# Side-chain changes in an antibody Fv against an Enterococcus DUF1450 protein

The target was a DUF1450 domain-containing protein from Enterococcus.

Target sequence: MKPLIEFCEQNLSRQGNILLEDEELKEKADFLITSCLSMCELCGQKLFVMVEGEVIIADTTAELLEKVKSAIREWDEF

Starting Fv, numbered sequentially along each chain: VH: QVQLVQSGAEVKKPGASVKVSCKASGYTFTNFAIHWVRQAPGQGLEWMGYIEPEKGDTKYNEKFKGKATMTSDTSASTAYMELSSLRSDDTAVYYCARGTYLNPSTFLYWGQGTTVTVSS VL: DIVMTQSPSTLSASVGDRVTITCKASQSIGNNLAWYQQKPGKAPKLLISDEHEFLSGVPSRFSGSGSGTEFTLTISSLQPDDFATYFCQQDYSDPLTFGQGTKLEIK

Here is the predicted structure of the unmutated complex.
């Protein structure tokens, strides 16, 4: 199975749809969107996703996208 | 590619023990607990417990304490479950399973299952 | 232990039908419920979990609803690939427990 990118729905609303619509990520990963109340404090401060349990944090959606693409490309190299 | 690959089927006599393995690949093994779930023939699913590989911490369904022992080898990315003092009603398919970061007790990934048959 | 009771035990339906399977918890579990599909000889497959809004690879005809003690899985237009056994599972408290299963047979 392709690596899983998990999104907290509340945090995703601040990111917009850029990661979900990215063609490289759609090809190389699966997405899971979860309502995640336990991460609410982080939701107000940073943007984040989890790639197979590794939390990736950024200040902007553009930064987040590039970090996630870098992580997914490492999976591709294995 | 995330995979959980289990050891092969086992046939045992009552009173013996068996150790089932679950080799994980495609992710950082210590990031997630490995759960064990059994399914007796023609029956539903029954949660047995989990192991957290980072520290080796375990939690057992009380029903299986004394019957099951869960361990892991982080250098081999492998979880194990040993069943002791086997009886005929231990005959079942045994699955290893893994959750996700946000839903750790909801199982997205499953091993293929290991059939353990206990007969005289 | 929280007992999960599914109904019906067996359900026969035709391709194109709307199908509903019910799961009842012995105490409130909030929204902490998942649904699995299992085909003979195969491991269970996660369809819907308690708080996920979207999971890649699950057909949109599958939906879940409910909270507290009563939950439903709905298949809006039954397809031939959908005949299987379905299990609910609570993840509110240990021990995690599953319903007894509902076998969906296609007429």
């Amino acid at each position: 199975m392709k690596p899983l990118i998990e999104f907290c729905e509340q945090n995703l609303s601040r990111q917009g749809n850029i990661l979900l619509e990215d063609e490289e990520l759609k090809e190389k990963a699966d997405f899971l969107i979860t309502s995640c109340l336990s991460m609410c404090e982080l939701c107000g401060q940073k943007l984040f996703v989890m790639v197979e349990g590794e939390v990736i944090i950024a200040d902007t959606t553009a930064e987040l996208l590039e970090k996630v693409k870098s992580a997914i490309r490492e999976w591709d190299e294995f | 590619q995330v995979q959980l690959v289990q050891s092969g089927a086992e046939v045992k006599k009552p009173g013996a023990s068996v150790k089932v393995s679950c080799k994980a690949s495609g992710y950082t093994f210590t990031n997630f607990a490995i759960h064990w779930v059994r399914q007796a023939p023609g029956q539903g699913l029954e949660w047995m417990g989990y192991i957290e590989p980072e520290k080796g911490d375990t939690k057992y369904n009380e029903k299986f304490k004394g019957k099951a022992t869960m361990t892991s080898d982080t250098s081999a990315s492998t979880a194990y479950m040993e069943l002791s003092s086997l009886r005929s009603d231990d005959t079942a398919v045994y699955y290893c399973a893994r959750g996700t970061y946000l839903n750790p007790s909801t199982f997205l990934y499953w091993g293929q299952g290991t059939t353990v048959t206990v007969s005289s | 232990d929280i007992v999960m009771t599914q109904s019906p035990s067996t359900l026969s339906a035709s391709v194109g039908d709307r199908v509903t399977i019910t799961c009842k918890a012995s105490q409130s579990i909030g929204n902490n419920l998942a649904w699995y599909q299992q085909k003979p000889g195969k491991a269970p497959k996660l369809l819907i979990s308690d708080e996920h809004e979207f999971l890649s690879g699950v057909p949109s005809r599958f939906s879940g609803s409910g909270s507290g003690t009563e939950f439903t899985l709905t298949i809006s237009s039954l397809q031939p690939d959908d005949f299987a056994t379905y299990f609910c599972q609570q993840d509110y408290s240990d021990p995690l427990t599953f319903g007894q299963g509902t076998k969906l047979e296609i007429k």

All structures and binding effects were computed, not measured.

## Heavy CDR3 and light CDR2

The first variant carried heavy Y101->W. The tyrosine lay against target M50, G53 and V55, and its backbone hydrogen-bonded to E6. By prediction, the change was a loss for binding. The model could not place the variant reliably, so crowding by the larger indole remained only a possible explanation.

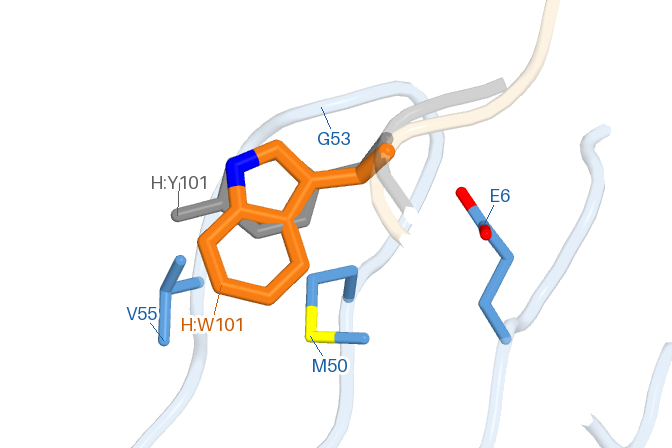
Heavy Y101->W beside target E6, M50, G53 and V55, with the old side chain gray, the new one orange and target residues blue. These views use one predicted model apiece and draw its polar contacts as dashes; the text counts only contacts that most of the models share.

Heavy T100->F/heavy Y101->M/light E51->S altered the same tyrosine, a threonine that touched target L4 and L32 and hydrogen-bonded to E6, and a glutamate whose backbone paired with that of target S35. This variant was dropped, as it was predicted to bind far worse. No dependable structure emerged, and no single change could be blamed.

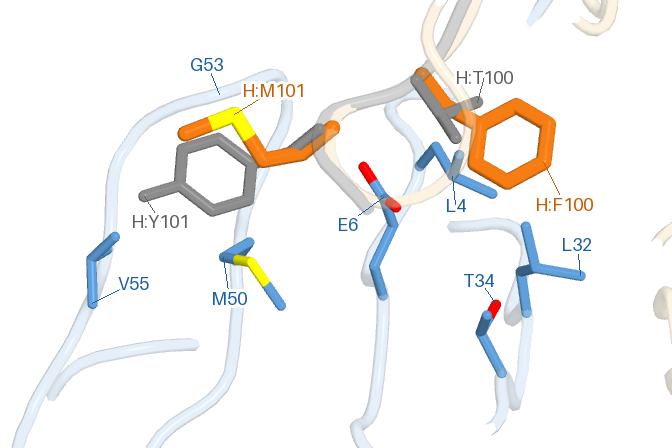
Heavy T100->F/Y101->M with target L4, E6, L32, T34, M50, G53 and V55.

Light L55->I reshaped a side chain resting on target L32. With this change, binding was expected to be poorer. The binding geometry was uncertain, leaving unexplained why a mere shift in branching mattered.

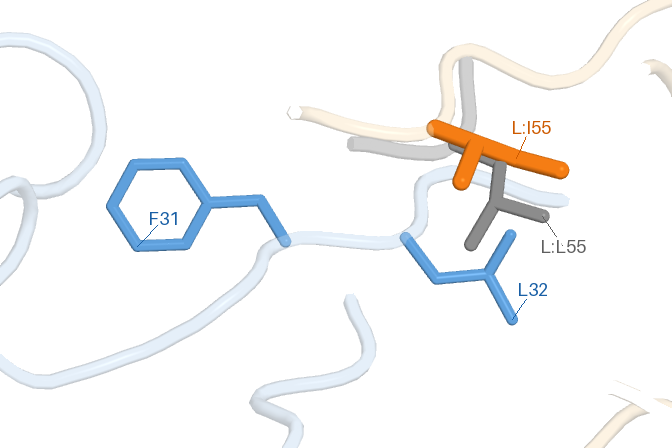
Light L55->I near target F31 and L32.

Heavy Y109->V removed a ring that contacted target M1 and hydrogen-bonded to E52. With valine swapped in, the Fv ended up a stronger predicted binder and became the best design so far. Valine only grazed M1, but heavy Y27 now met target E52, heavy L108 met M1, and light E53 replaced heavy N103 in bonding to T34. Light-chain contacts with target L32 and S35 disappeared. The smaller residue may have let its neighbours settle more favorably.

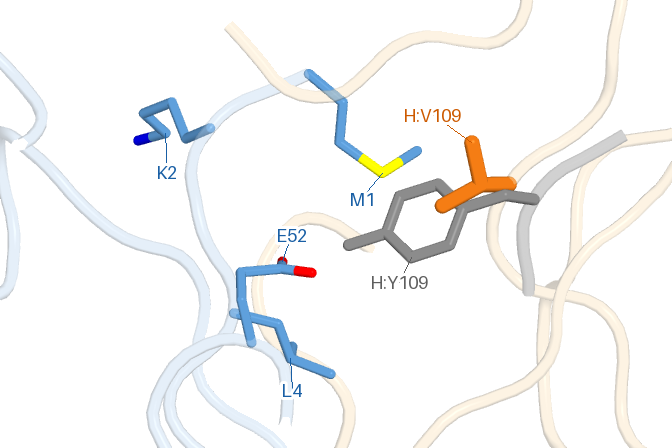
Heavy Y109->V with target M1, K2, L4 and E52.

## Around the target's strands and N-terminus

On that background came heavy N31->K/light E53->I/light F54->L. The asparagine had hydrogen-bonded to target E52 and E54, the glutamate to T34, and the phenylalanine had both touched I33 and paired with its backbone. In the model's assessment, the combination was a loss for binding. Lysine formed a salt bridge with target E54 and isoleucine lay against I33 and T34, but leucine kept no stable contact. Losing the backbone pairing may have outweighed those additions, although the changes were not separated.

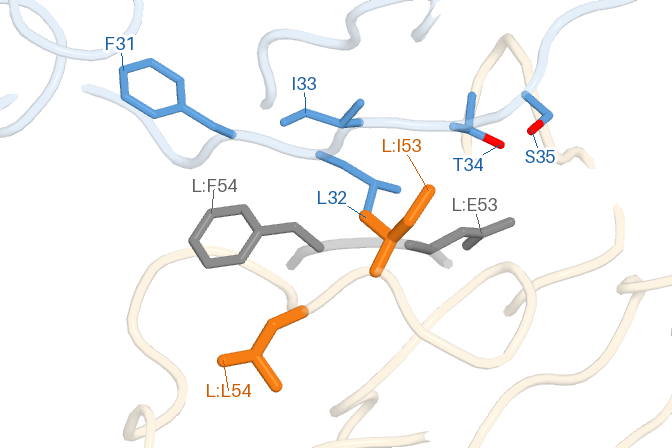
Light E53->I/F54->L along target F31 to S35.

Heavy Y101->D/heavy L108->R/light F54->K placed charges where the old residues had covered, respectively, target M50, G53 and V55; M1 and L4; and I33. The variant was set aside, with far worse computed binding. It yielded no trustworthy arrangement, though burying charges against largely nonpolar surfaces would plausibly be costly.

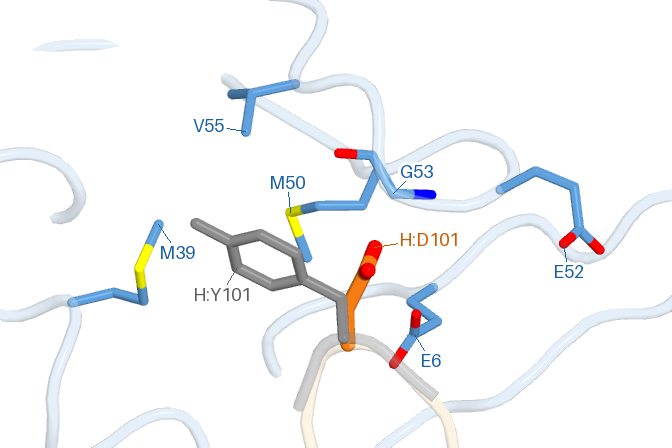
Heavy Y101->D, laid onto the earlier design's pose, near target E6, M50, G53 and V55.

Heavy L108->Y alone enlarged the residue touching target M1 and L4. Once it was made, binding was expected to be better, and it joined heavy V109 in the best design so far. Tyrosine kept both contacts and hydrogen-bonded to target D30, while heavy N103 regained its bond to T34. The D30 bond did not persist in later models, so broader nonpolar coverage seemed the likelier benefit.

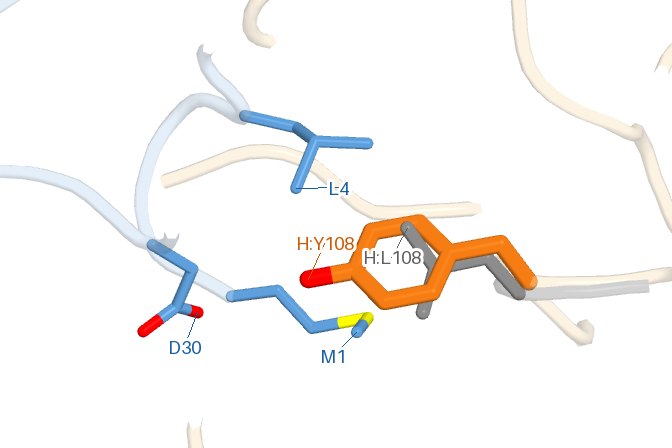
Heavy L108->Y with target M1, L4 and D30.

Light F54->Y added a hydroxyl to the ring lying on target F31 and I33. After the swap, the Fv was predicted to bind much like the best design so far, which stayed unchanged. Both contacts and the backbone bond to I33 survived, suggesting that the shared ring was sufficient.

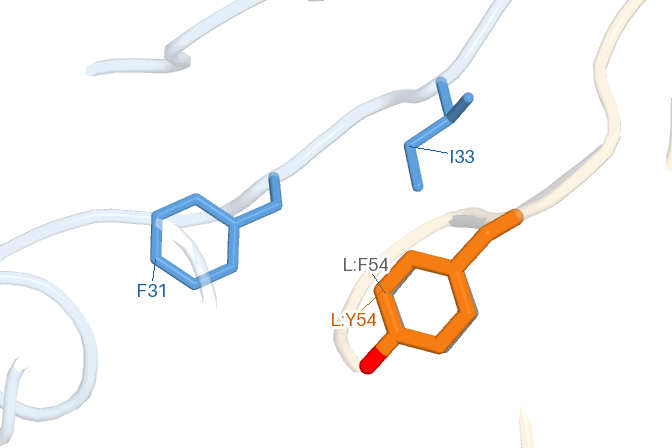
Light F54->Y against target F31 and I33.

## Heavy CDR1 and the other contact loops

Heavy F32->H replaced the phenyl ring covering target E52 and G53. As modelled, this was a large loss for binding. Histidine scarcely reached either residue, and light F54 lost contact with target F31. Glycine leaves its backbone exposed, and the smaller, more polar ring probably covered that surface poorly.

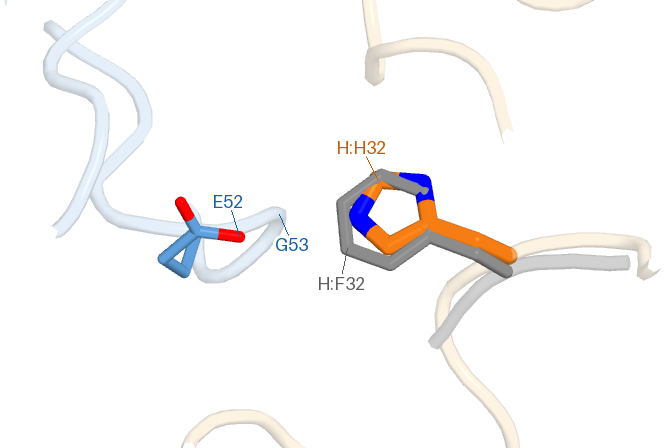
Heavy F32->H beside target E52 and G53.

Heavy Y101->F/light F54->L/light L55->Q altered the tyrosine on target M50, G53 and V55, the ring on F31 and I33, and the leucine on L32. This variant was rejected, being predicted to bind far worse. Heavy F101 no longer reached target V55, light L54 had no lasting contact, and light Q55 only brushed the surface. Light E51 also lost its backbone bond to target S35. Loosening of light CDR2 was a plausible cause, but the missing heavy-chain hydroxyl could also have contributed.

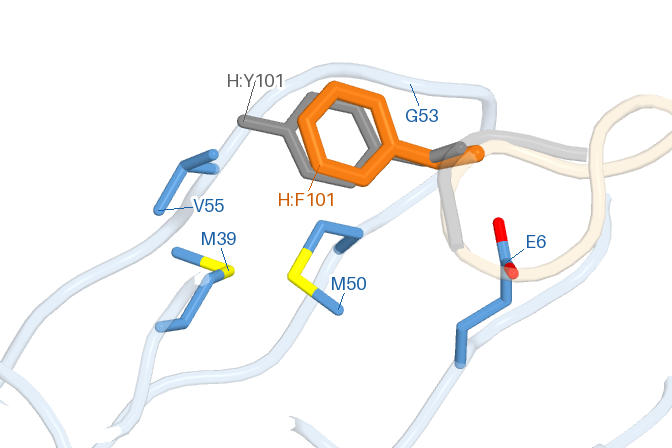
Heavy Y101->F with target E6, M39, M50, G53 and V55.

Light E51->A shortened a residue that met target S35 only through its backbone. With alanine there, binding was expected to be comparable, and the change was not retained. Alanine made no consistent contact and some packing elsewhere lapsed, suggesting that neither the glutamate nor its backbone bond was essential.

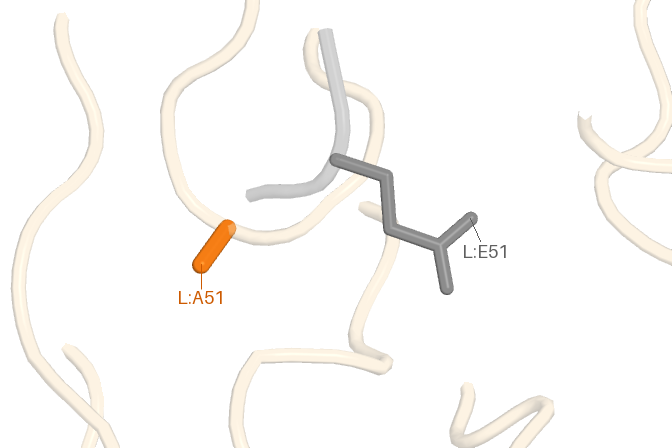
Light E51->A, with the old binder laid onto the new pose and no target residue close enough to draw.

In heavy T28->R/light E51->Q/light E53->S, the outgoing threonine had hydrogen-bonded to target E54, and the glutamates had paired with the backbones of target S35 and I33, respectively. Light E53 also sat against the like-charged target E9. With these swapped in, the Fv came out a stronger predicted binder, and all three entered the best design so far. Arginine formed a salt bridge with target E54, both backbone bonds remained, and serine removed the charge beside E9. Better electrostatics on an acidic surface probably helped, though no change could be credited individually.

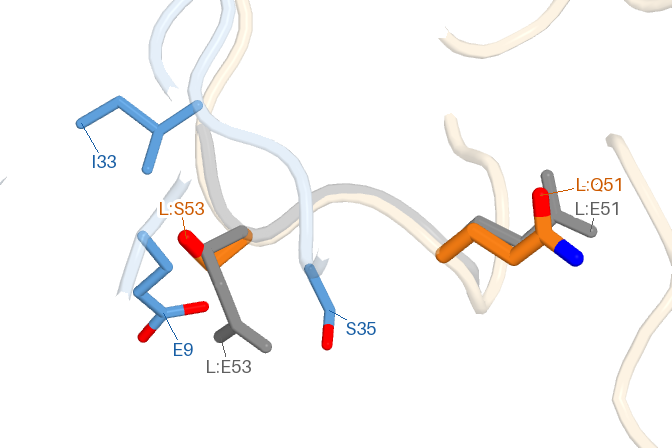
Light E51->Q/E53->S with target E9, I33 and S35.

Heavy R28->Y then replaced the arginine paired with target E54. By prediction, this made little difference to binding, and arginine stayed. Tyrosine rested against target E54, W75 and F78, so added packing may have offset the missing salt bridge.

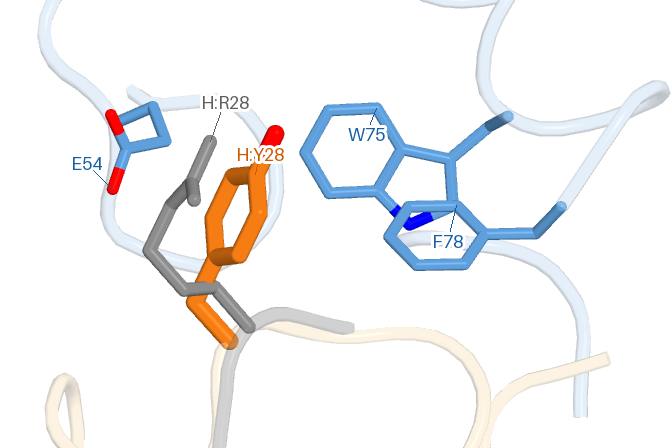
Heavy R28->Y near target E54, W75 and F78.

Heavy F32->S removed the ring over target E52 and G53 altogether. The variant was discarded because it was predicted to bind worse. Serine held no regular contact, again suggesting a need to cover this loop. The contacts did not explain why histidine had cost more in its own comparison.

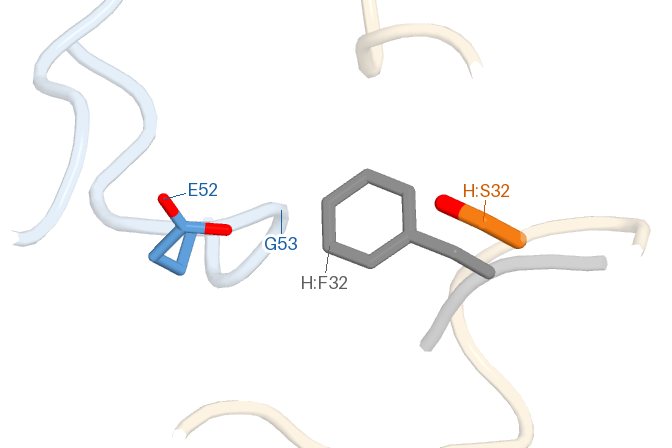
Heavy F32->S beside target E52 and G53.

Heavy Y101->W/N103->H/Y108->S altered the tyrosine on target M50, G53 and V55, the asparagine bonded to T34, and the tyrosine on M1 and L4. With these in place, the Fv ended up a far weaker predicted binder. Tryptophan and histidine preserved their predecessors' contacts, whereas serine hardly reached M1 or L4, and heavy V2 lost its packing on M1. Uncovering the target's N-terminus may have contributed, but tryptophan had also been unfavorable alone.

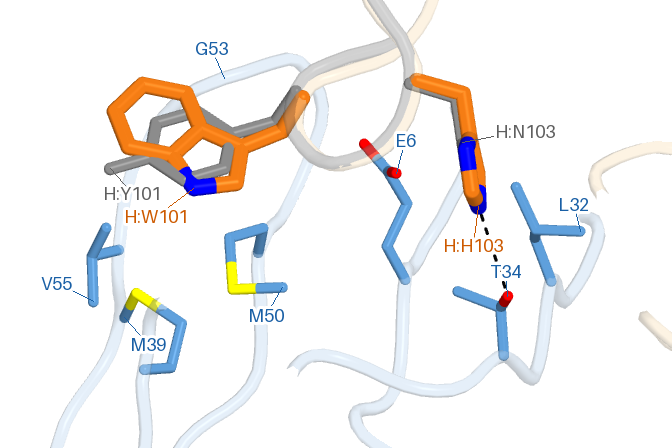
Heavy Y101->W/N103->H with target E6, T34, M50, G53 and V55.

## The interface as a whole

The best design overall combined heavy T28->R/L108->Y/Y109->V with light E51->Q/E53->S. Its interface was modelled with confidence, and it was predicted to bind far better than the start.

Its sequence was: VH: QVQLVQSGAEVKKPGASVKVSCKASGYRFTNFAIHWVRQAPGQGLEWMGYIEPEKGDTKYNEKFKGKATMTSDTSASTAYMELSSLRSDDTAVYYCARGTYLNPSTFYVWGQGTTVTVSS VL: DIVMTQSPSTLSASVGDRVTITCKASQSIGNNLAWYQQKPGKAPKLLISDQHSFLSGVPSRFSGSGSGTEFTLTISSLQPDDFATYFCQQDYSDPLTFGQGTKLEIK

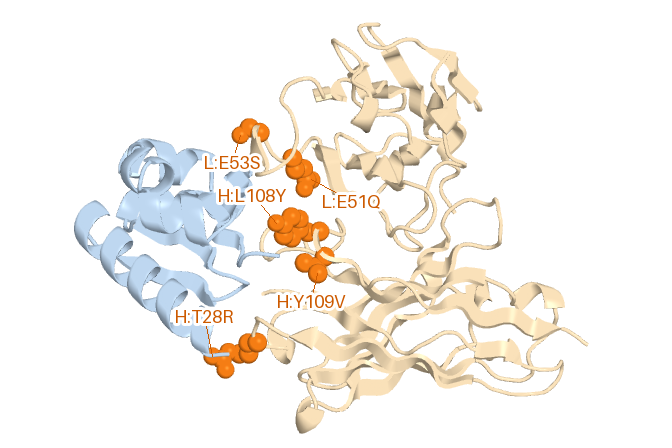
The final complex, with the target pale blue, the binder pale orange and side chains differing from the start as orange spheres.

The predictions favored an interface carried by heavy CDR3, with tyrosine at heavy 101 over target M50, G53 and V55, tyrosine at heavy 108 over M1 and L4, and a compact valine at heavy 109. Heavy T100, Y101 and L102 supplied hydrogen bonds to target E6, and heavy R98, never varied, paired with E52. In heavy CDR1, position 32 favored phenylalanine over target E52 and G53, while 28 accepted arginine or tyrosine beside E54.

Light CDR2 fared best with its backbone paired along target F31 and I33, an aromatic ring at light 54 and leucine at light 55. Neutral residues suited light 51 and 53, although the evidence for 53 came only from combined changes. The predictions argued against tryptophan at heavy 101, isoleucine at light 55, smaller polar residues at heavy 32, and combinations that put charged or small polar side chains on the target's nonpolar patches.